# Minibinder variants against an Exiguobacterium TPR repeat-containing protein

The target was a TPR repeat-containing protein from Exiguobacterium.

Target sequence: MNFTERVNKIEEMLNEDWFEMLETNEEEYEEWRGRLEDHAEQVITHYDQENGVDVNSIDKLLQLNDEFPLLYGEDTVRLYIALIEARPEDKAVYDRYVDYLAAISDASHEQFLHFHTLVEAGRLEEARQLAPHMPQRLGLEG

Starting binder sequence: GREERKREIRLGIERKLRFAREESQLLADLQAEAERLQGQVEAYEDRGEEPPRPLVADNFEAHHRAKMQEKFLAKILPRIEKRVAELEEELRRR

The two are predicted to dock like this:
């Protein structure tokens, strides 16, 4: 199973009636939850192993992650950067990354405010150049 | 029969409410861990020292986990409340 196939499987599982499962069959829900978490872990492994990962699948995975928390930390950042680099003129992608950075850092930080200002002003090439450096500039890298 | 259906509805309500409580407790635990790590980072900074890189990374992860759980609960708790109300109404009709 490759990256795109794994993302599609995660989407398929999230489209199942897991909310009903929780009500009617708790054991099935717990098994479903465990399988979902395993797929989420494996999807990053596939991302690391593959050359030329499909951009639409990256976008889909980030959307699914907003609906049900699957990915954390640096993995999420790497996917946002990949999406920005693939769609460097799409302001919406930058807006989503801004929202993510604001959620995980101090939104009053000078570096965050600078990045946010560039995106709001539509200075996307400057924002693109800064985007991969924002975790370090915000003091978030280990 | 009717009594079996009532028991199924009560179990469904119990499971939904237990899920809500467990996921809310997870958020509280994640927030507490994020606050603890943030305090440690701030202690280094207050002394004019750079926090160790592993601590910075753990603090980043903890805040992200707490935020994602918070967003998830904001979406799912109203849905649970609505479903529990529907099930409670069904119990009254039976």
């Amino acid at each position: 199973m490759n990256f795109t196939e794994r993302v599609n499987k995660i989407e398929e599982m999230l489209n199942e009636d897991w909310f009903e499962m929780l009500e009617t069959n708790e054991e099935e829900y717990e098994e479903w939850r465990g399988r979902l978490e395993d797929h989420a872990e494996q999807v990053i492994t596939h991302y690391d192993q593959e050359n030329g990962v499909d951009v639409n699948s990256i976008d889909k995975l980030l959307q699914l992650n907003d609906e049900f928390p699957l990915l954390y930390g640096e993995d999420t950042v790497r996917l946002y950067i990949a999406l920005i680099e693939a769609r460097p003129e799409d302001k919406a992608v930058y807006d989503r990354y801004v929202d993510y950075l604001a959620a995980i850092s101090d939104a009053s930080h000078e570096q965050f405010l600078h990045f946010h200002t560039l995106v709001e002003a539509g200075r996307l090439e400057e924002a693109r150049q800064l985007a991969p450096h924002m975790p370090q500039r915000l003091g978030l890298e280990g | 029969g009717r009594e079996e259906r009532k028991r199924e509805i009560r179990l469904g309500i119990e499971r939904k409410l237990r899920f809500a409580r467990e996921e809310s407790q997870l958020l509280a635990d994640l927030q507490a861990e994020a606050e603890r790590l943030q305090g440690q980072v701030e202690a280094y900074e207050d002394r004019g020292e750079e926090p160790p890189r592993p601590l910075v990374a753990d603090n980043f992860e903890a805040h992200h986990r707490a935020k994602m759980q918070e967003k998830f609960l904001a979406k799912i708790l109203p849905r649970i409340e609505k479903r529990v109300a529907e099930l409670e109404e069904e119990l009254r009709r039976r």

All structures and outcomes here were computed rather than measured, so each statement about binding is a prediction from a modelled interface.

## Round 1: K67R + L87F

The starting design served as the first parent. On its second helix, Lys67 rested against target Ala103, and Leu87 against target Glu23. The double mutant came out behind in the prediction and was dropped.

Arg67 hydrogen-bonded to the backbone of target Ala103 and Ser105, Phe87 kept the leucine's partner, and binder Lys16 gained a salt bridge to target Glu23. These added contacts did not explain the decline.

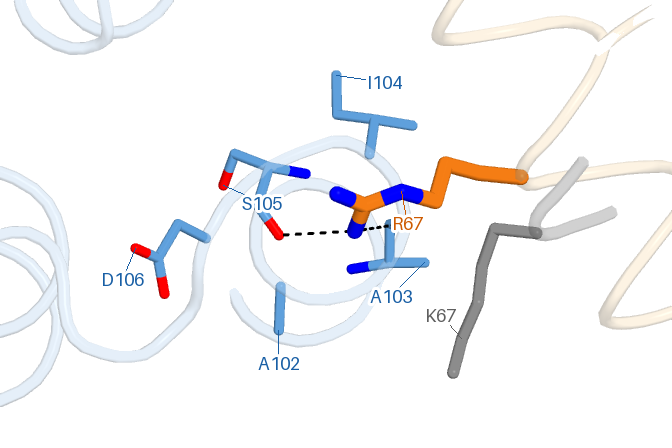
K67R beside target Ala103, Ile104 and Ser105, with the old side chain in gray, the new one in orange and target residues in blue. Dashes in these pictures mark polar contacts in a single prediction; the text counts only contacts that most of the models share.

## Round 2: E23P + K75Q

Binder Glu23, on the first helix, formed a salt bridge with target Arg33, while Lys75, on the second, hydrogen-bonded to the backbone of target Asp66. The variant ranked about level with the parent, which stayed.

Pro23 made no lasting target contact, and Gln75 bonded to the backbone of target Glu67. Although proline usually strains a helix, the pair was tolerated, suggesting that the Arg33 bridge was dispensable here.

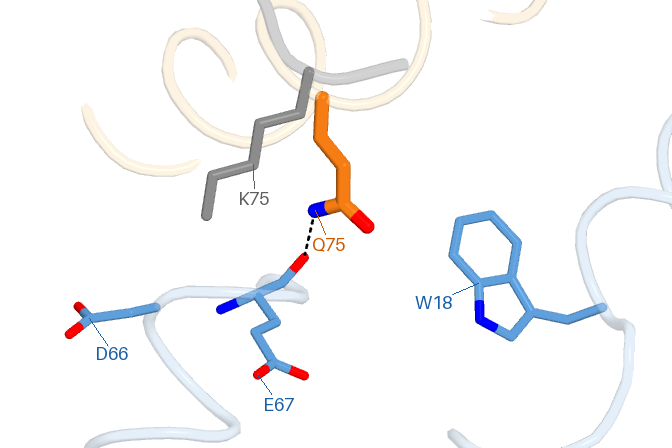
K75Q with target Trp18, Asp66 and Glu67.

## Round 3: R53H

Arg53, on the binder's second helix, lay against Gly142, the last residue of the target chain. The prediction hardly moved, and the parent was kept. His53 only grazed that glycine, so the arginine's contact probably contributed little.

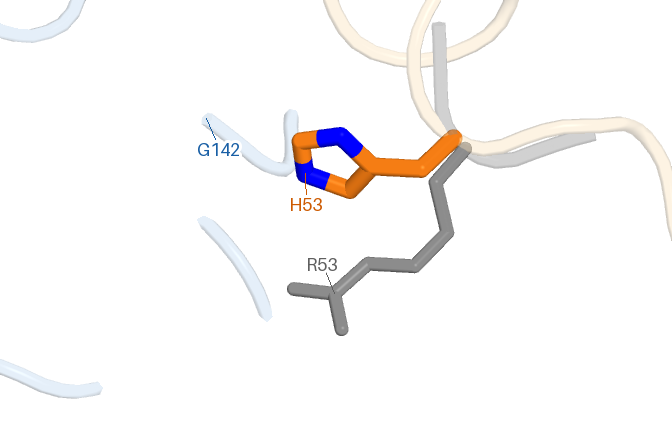
R53H near target Gly142, with the old binder overlaid on the new pose.

## Round 4: I76Q

Ile76, on the binder's second helix, sat against the rings of target Trp18 and Phe19. The mutant came out ahead in the prediction and became the parent.

Gln76 kept the contact with target Trp18 but no longer leaned on target Phe19. A flexible side chain with a polar tip may suit the edge of this aromatic patch better than a branched hydrophobic one, though the contacts alone did not account for the gain.

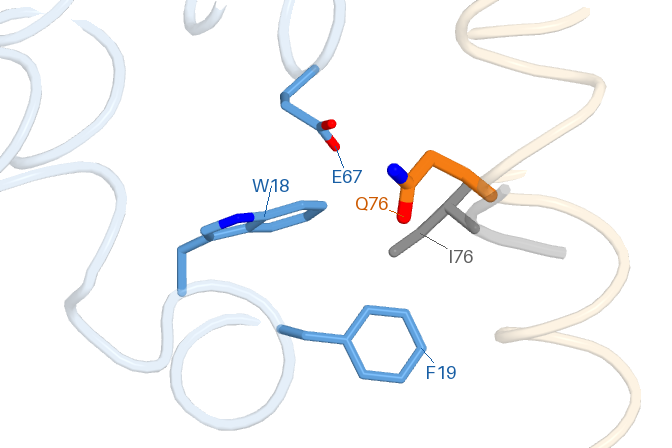
I76Q among target Trp18, Phe19 and Glu67.

## Round 5: R65K + K75R

On the second helix, binder Arg65 lay against target Tyr72, and Lys75 now only brushed target Glu67. Exchanging these basic residues left the ranking essentially unchanged, and neither mutation was retained.

Lys65 still met target Tyr72, while Arg75 hydrogen-bonded to the backbone of target Asp66 and Glu67. Such bonds may merely replace bonds to water, bringing little net benefit.

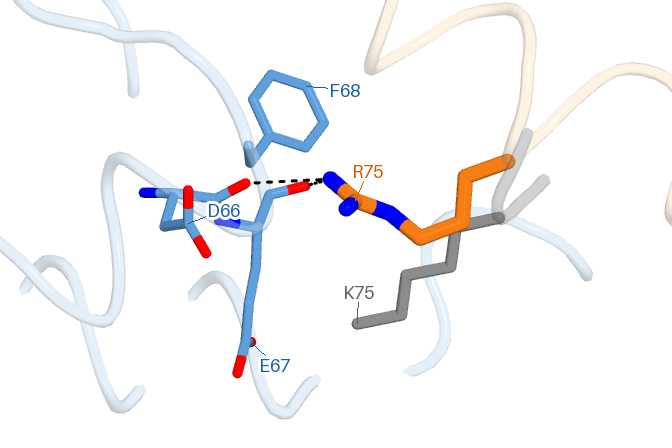
K75R alongside target Asp66, Glu67 and Phe68.

## Round 6: G12R + F19W

On the first helix, binder Gly12 scarcely reached target Glu23, and binder Phe19 nestled among target Trp18, Leu22 and Tyr29. The pair ranked alongside the parent and was set aside.

Arg12 formed salt bridges with target Glu20 and Glu23. Trp19 preserved the aromatic packing and added a hydrogen bond to target Tyr29. The site apparently had room for a larger ring, but the extra polar contacts brought no evident advantage.

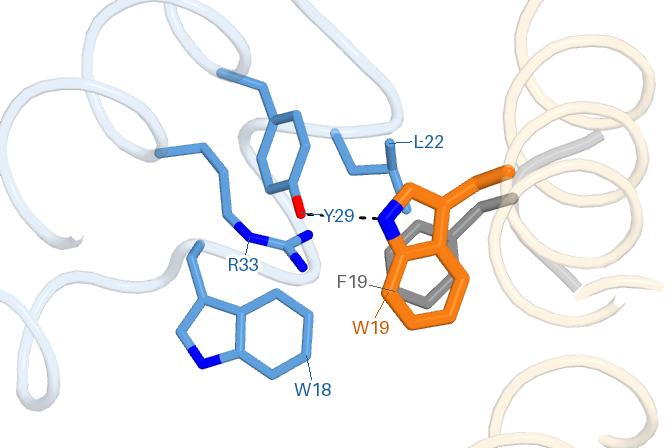
F19W with target Trp18, Leu22, Tyr29 and Arg33.

## Round 7: K67H

In this parent, binder Lys67 leaned on target Ile104. Histidine made no clear difference to the prediction, so lysine stayed.

His67 settled against target Ala103 and hydrogen-bonded to its backbone, while binder Phe60 lost touch with target Glu74. This looked like an even trade of minor contacts.

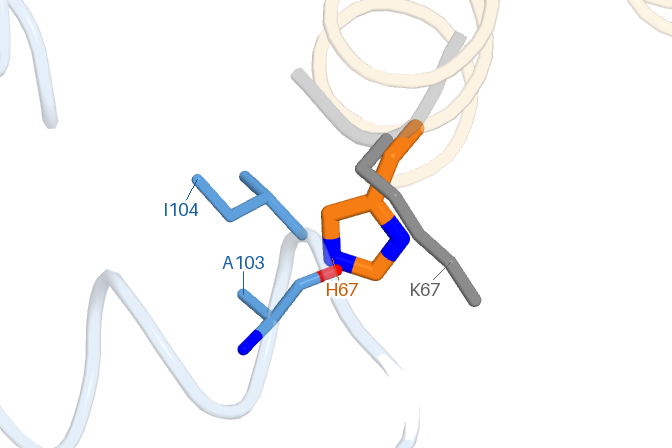
K67H next to target Ala103 and Ile104.

## Round 8: R15K + R83K

Binder Arg15, on the first helix, hydrogen-bonded to the backbone of target Glu23 and lay along that residue and target Glu26. From the second helix, Arg83 touched target Phe19 and formed a salt bridge with target Glu23. The variant ranked far lower than the parent and was discarded.

Lys15 touched only target Leu22, and Lys83 kept its packing but lost the bridge. Since charge was conserved, arginine's reach and broad hydrogen-bonding head probably mattered at one or both positions.

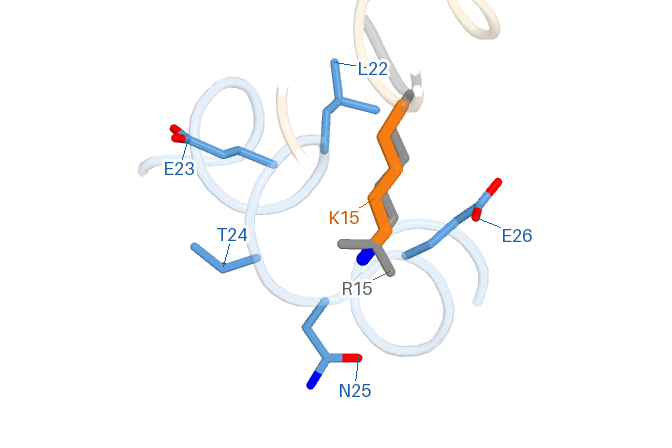
R15K beside the target stretch from Leu22 to Glu26.

## Round 9: R53N + R83H

Binder Arg53 had no stable target partner in this parent, whereas Arg83 engaged target Phe19 and Glu23. This combination fell behind in the prediction and was not carried forward.

Asn53 reached target Gly142. His83 stayed against target Phe19 but offered target Glu23 a hydrogen bond in place of the salt bridge, and binder Arg15 lost its packing against that glutamate. A looser hold on target Glu23 was a plausible cause, although neither mutation was tested alone.

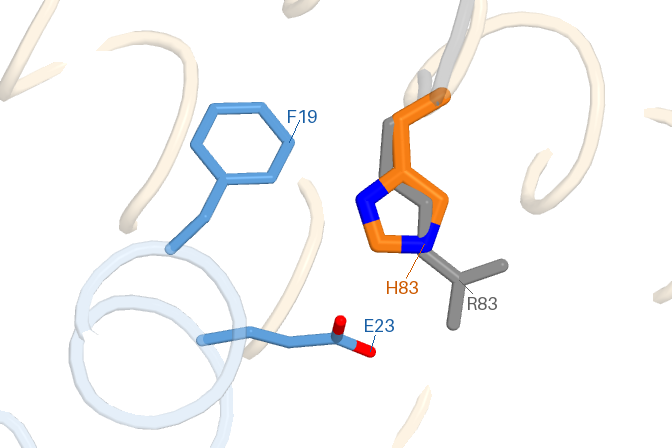
R83H with target Phe19 and Glu23.

## Round 10: H64Y + I80V

On the second helix, binder His64 sat among target Tyr72, Gly73, Thr76, Tyr100 and Ile104, hydrogen-bonding to the Gly73 backbone. Binder Ile80 touched target Phe19. The variant ranked higher and took over as parent.

Tyr64 kept those neighbours and exchanged the Gly73 bond for hydrogen bonds to target Asn65, Thr76 and the Leu71 backbone. Val80 still met target Phe19. Tyrosine's longer, hydroxyl-tipped ring may have fitted this partly polar pocket better, but the gain belonged to the pair.

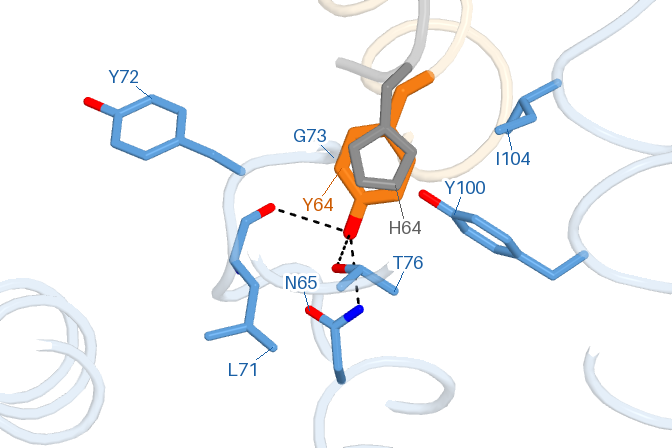
H64Y among target Asn65, Leu71, Tyr72, Thr76, Tyr100 and Ile104.

## Round 11: E23W + V80W

Binder Glu23 paired with target Arg33, and Val80 rested on target Phe19. With tryptophan at both positions, the design came out far behind in the prediction, and the parent stood.

Both new rings contacted target Leu22, with Trp80 also on target Phe19. The Arg33 bridge disappeared, and binder Phe19 lost contact with target Trp18. Because losing that bridge had been tolerated in round 2, crowding around target Leu22 seemed the likelier explanation.

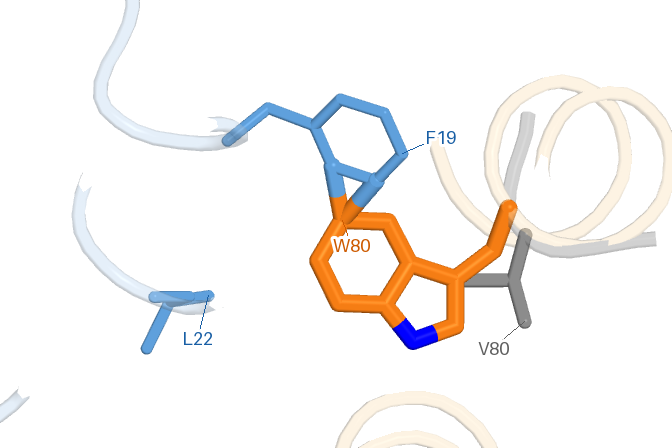
V80W near target Phe19 and Leu22, with the old binder overlaid on the new pose.

## Round 12: R18N

Arg18, on the binder's first helix, formed a salt bridge with target Glu26. The mutant finished roughly even with the parent and was not adopted. Asn18 hardly reached the glutamate, which suggested that this charge pair added little to predicted binding.

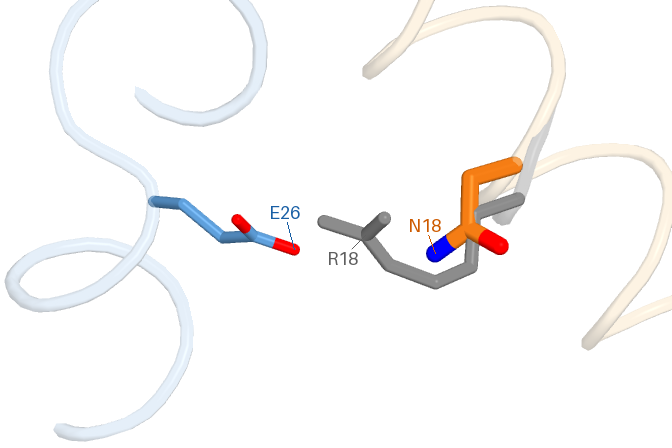
R18N beside target Glu26.

## Round 13: R65Q + K67H

Binder Arg65 no longer had a steady target contact, and Lys67 lay against target Ala103. Together the mutations came out ahead in the prediction, and both passed into the parent.

Gln65 skimmed target Leu71 and Tyr72, and His67 stayed on target Ala103. Binder Glu61 lost a backbone hydrogen bond to target Glu74 but also escaped its like charge, so reduced repulsion may have helped. K67H alone had been neutral in round 7, leaving Gln65, the combination or the changed parent as possible sources of the gain.

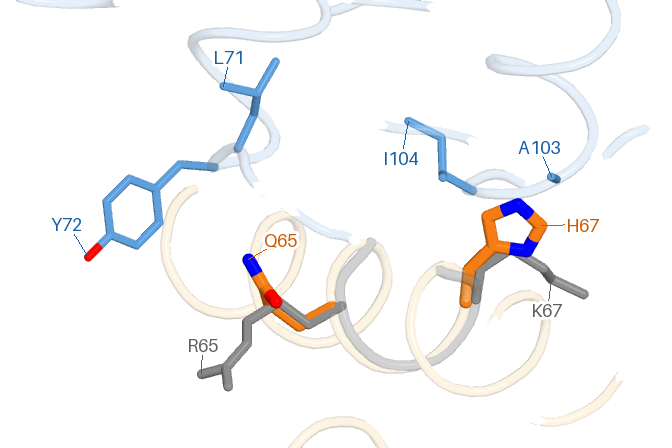
R65Q + K67H with target Leu71, Tyr72, Ala103 and Ile104.

## Round 14: F19W + R83K

Binder Phe19 contacted target Trp18, Leu22 and Tyr29, while Arg83 held target Phe19 and Glu23. The ranking stayed about where it was, and the parent remained.

Trp19 again added a hydrogen bond to target Tyr29. Lys83 left target Phe19 but this time preserved the salt bridge to target Glu23. Lysine could therefore be tolerated here, hinting that the steep fall in round 8 involved Arg15 or the loss of both arginines together.

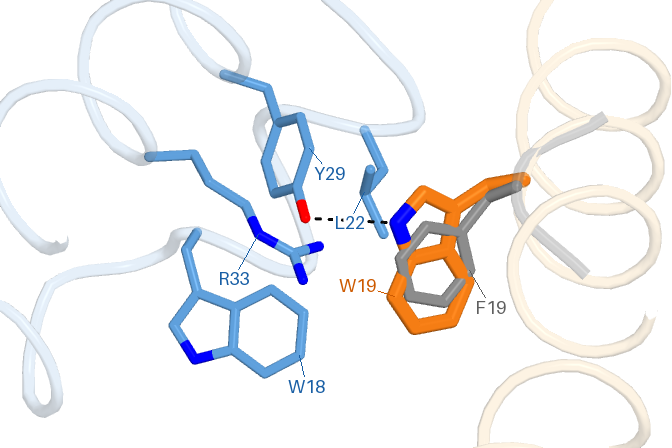
F19W shown against target Trp18, Leu22, Tyr29 and Arg33.

## Round 15: H63N + F72H

On the second helix, binder His63 lightly touched target Ile104, and Phe72 sat against target Trp18, Phe68 and Pro69. The prediction placed the variant lower, so it was dropped.

Asn63 had no persistent target contact, and His72 lost target Trp18. The salt bridges from binder Glu23 to target Arg33 and from binder Lys75 to target Glu67 also vanished. A smaller, more polar ring probably covered the hydrophobic patch less well, though H63N may have contributed.

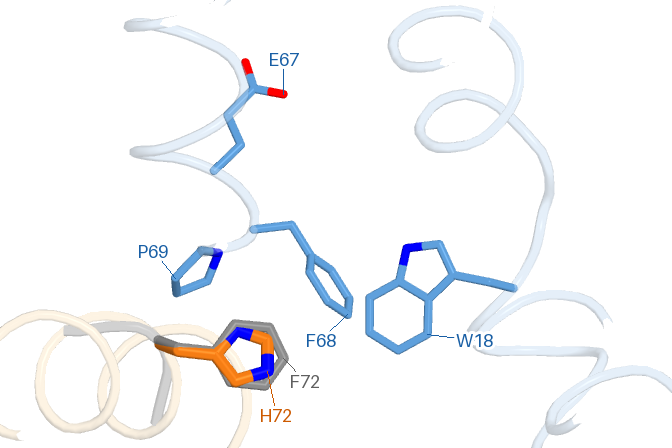
F72H among target Trp18, Glu67, Phe68 and Pro69.

## Round 16: K71N

Lys71, on the binder's second helix, formed a salt bridge with target Asp66. The mutant ranked much like the parent, which was retained.

Asn71 found no steady partner, and binder Lys75 lost its bridge to target Glu67 as well. Pairing with these acidic target residues appeared to be optional.

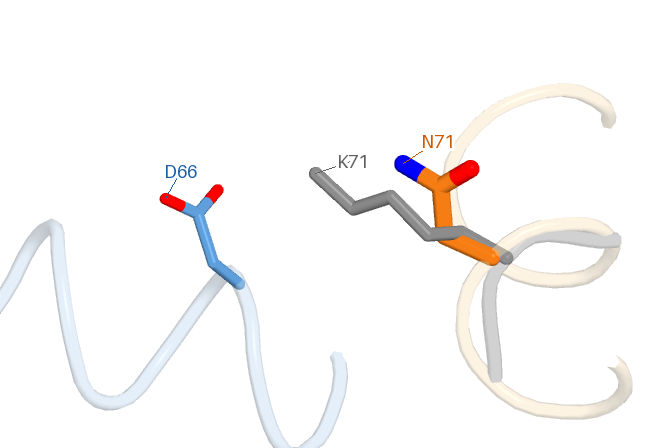
K71N near target Asp66.

## Round 17: K16F + V56R

On the first helix, binder Lys16 touched target Phe19 and Glu23 and hydrogen-bonded to the backbone of the former. On the second, Val56 lay against target Leu140, Glu141 and Gly142. The variant came out neither ahead nor behind and was not kept.

Phe16 traded the hydrogen bond for contact with target Leu22, while Arg56 shifted to target Gly139 and bonded to its backbone. Gains and losses may have cancelled.

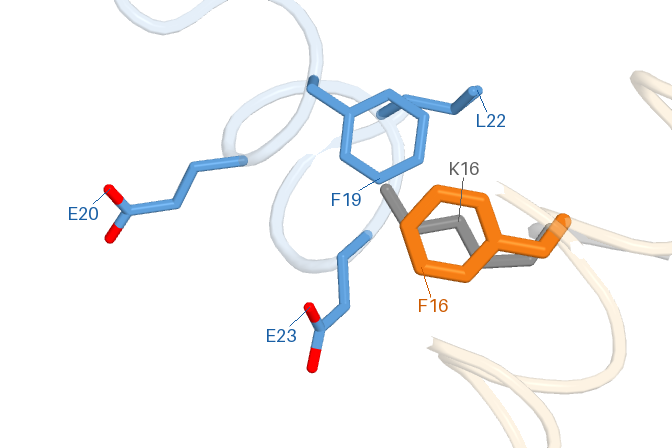
K16F with target Phe19, Glu20, Leu22 and Glu23.

## Round 18: V80N

Binder Val80 sat against target Phe19. Asparagine left the prediction about the same, and valine stayed.

Asn80 kept that contact, although binder Phe19 lost target Tyr29 and binder Lys75 lost its bridge to target Glu67. Position 80 apparently did not require a hydrophobic side chain.

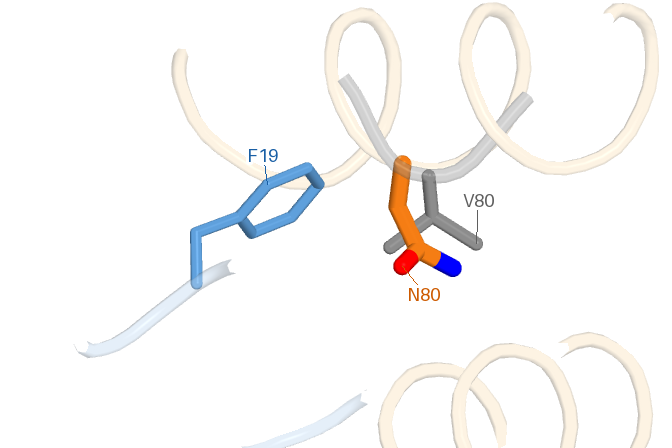
V80N beside target Phe19.

## The best design

The variant from round 13 was the best overall and ranked far higher than the start, with a confidently predicted interface. It carried H64Y + R65Q + K67H + I76Q + I80V.

Final binder sequence: GREERKREIRLGIERKLRFAREESQLLADLQAEAERLQGQVEAYEDRGEEPPRPLVADNFEAHYQAHMQEKFLAKQLPRVEKRVAELEEELRRR

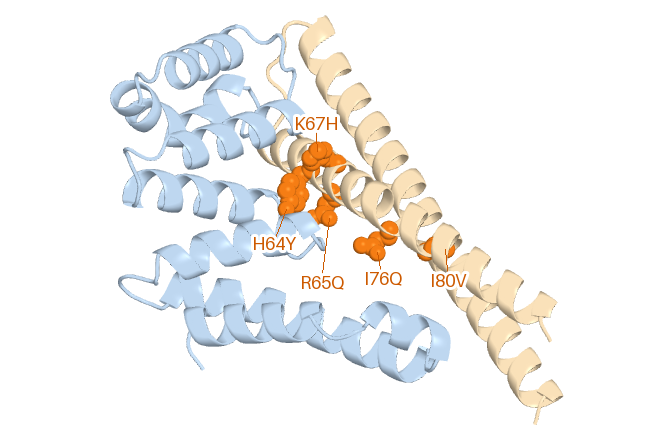
The whole final complex, with the target in pale blue, the binder in pale orange and side chains that differ from the start as orange spheres.

## What this target wants from a binder

The predictions favored aromatic side chains at binder positions 19, 64 and 72. Phenylalanine or tryptophan at 19 covered target Trp18, Leu22 and Tyr29, and Phe72 covered target Trp18, Phe68 and Pro69. Tyr64, which arrived together with Val80, combined packing with hydrogen bonds to target Asn65, Leu71 and Thr76.

Around target Glu23, the favored arrangement was binder Arg15 on the backbone and a positive residue at 83 maintaining the salt bridge. Beside target Trp18 and Phe19, glutamine ranked above isoleucine at binder position 76, and compact valine or asparagine sufficed at 80. Binder Gln65 and His67 were favored as a pair.

The predictions disfavored lysine at both 15 and 83 and tryptophan at both 23 and 80 most strongly. Pairs containing His72 or His83, and Arg67 with Phe87, also ranked lower. Salt bridges from binder positions 18, 23 and 71 could each be lost at little predicted cost, and adding polar contacts did not reliably raise a design's rank.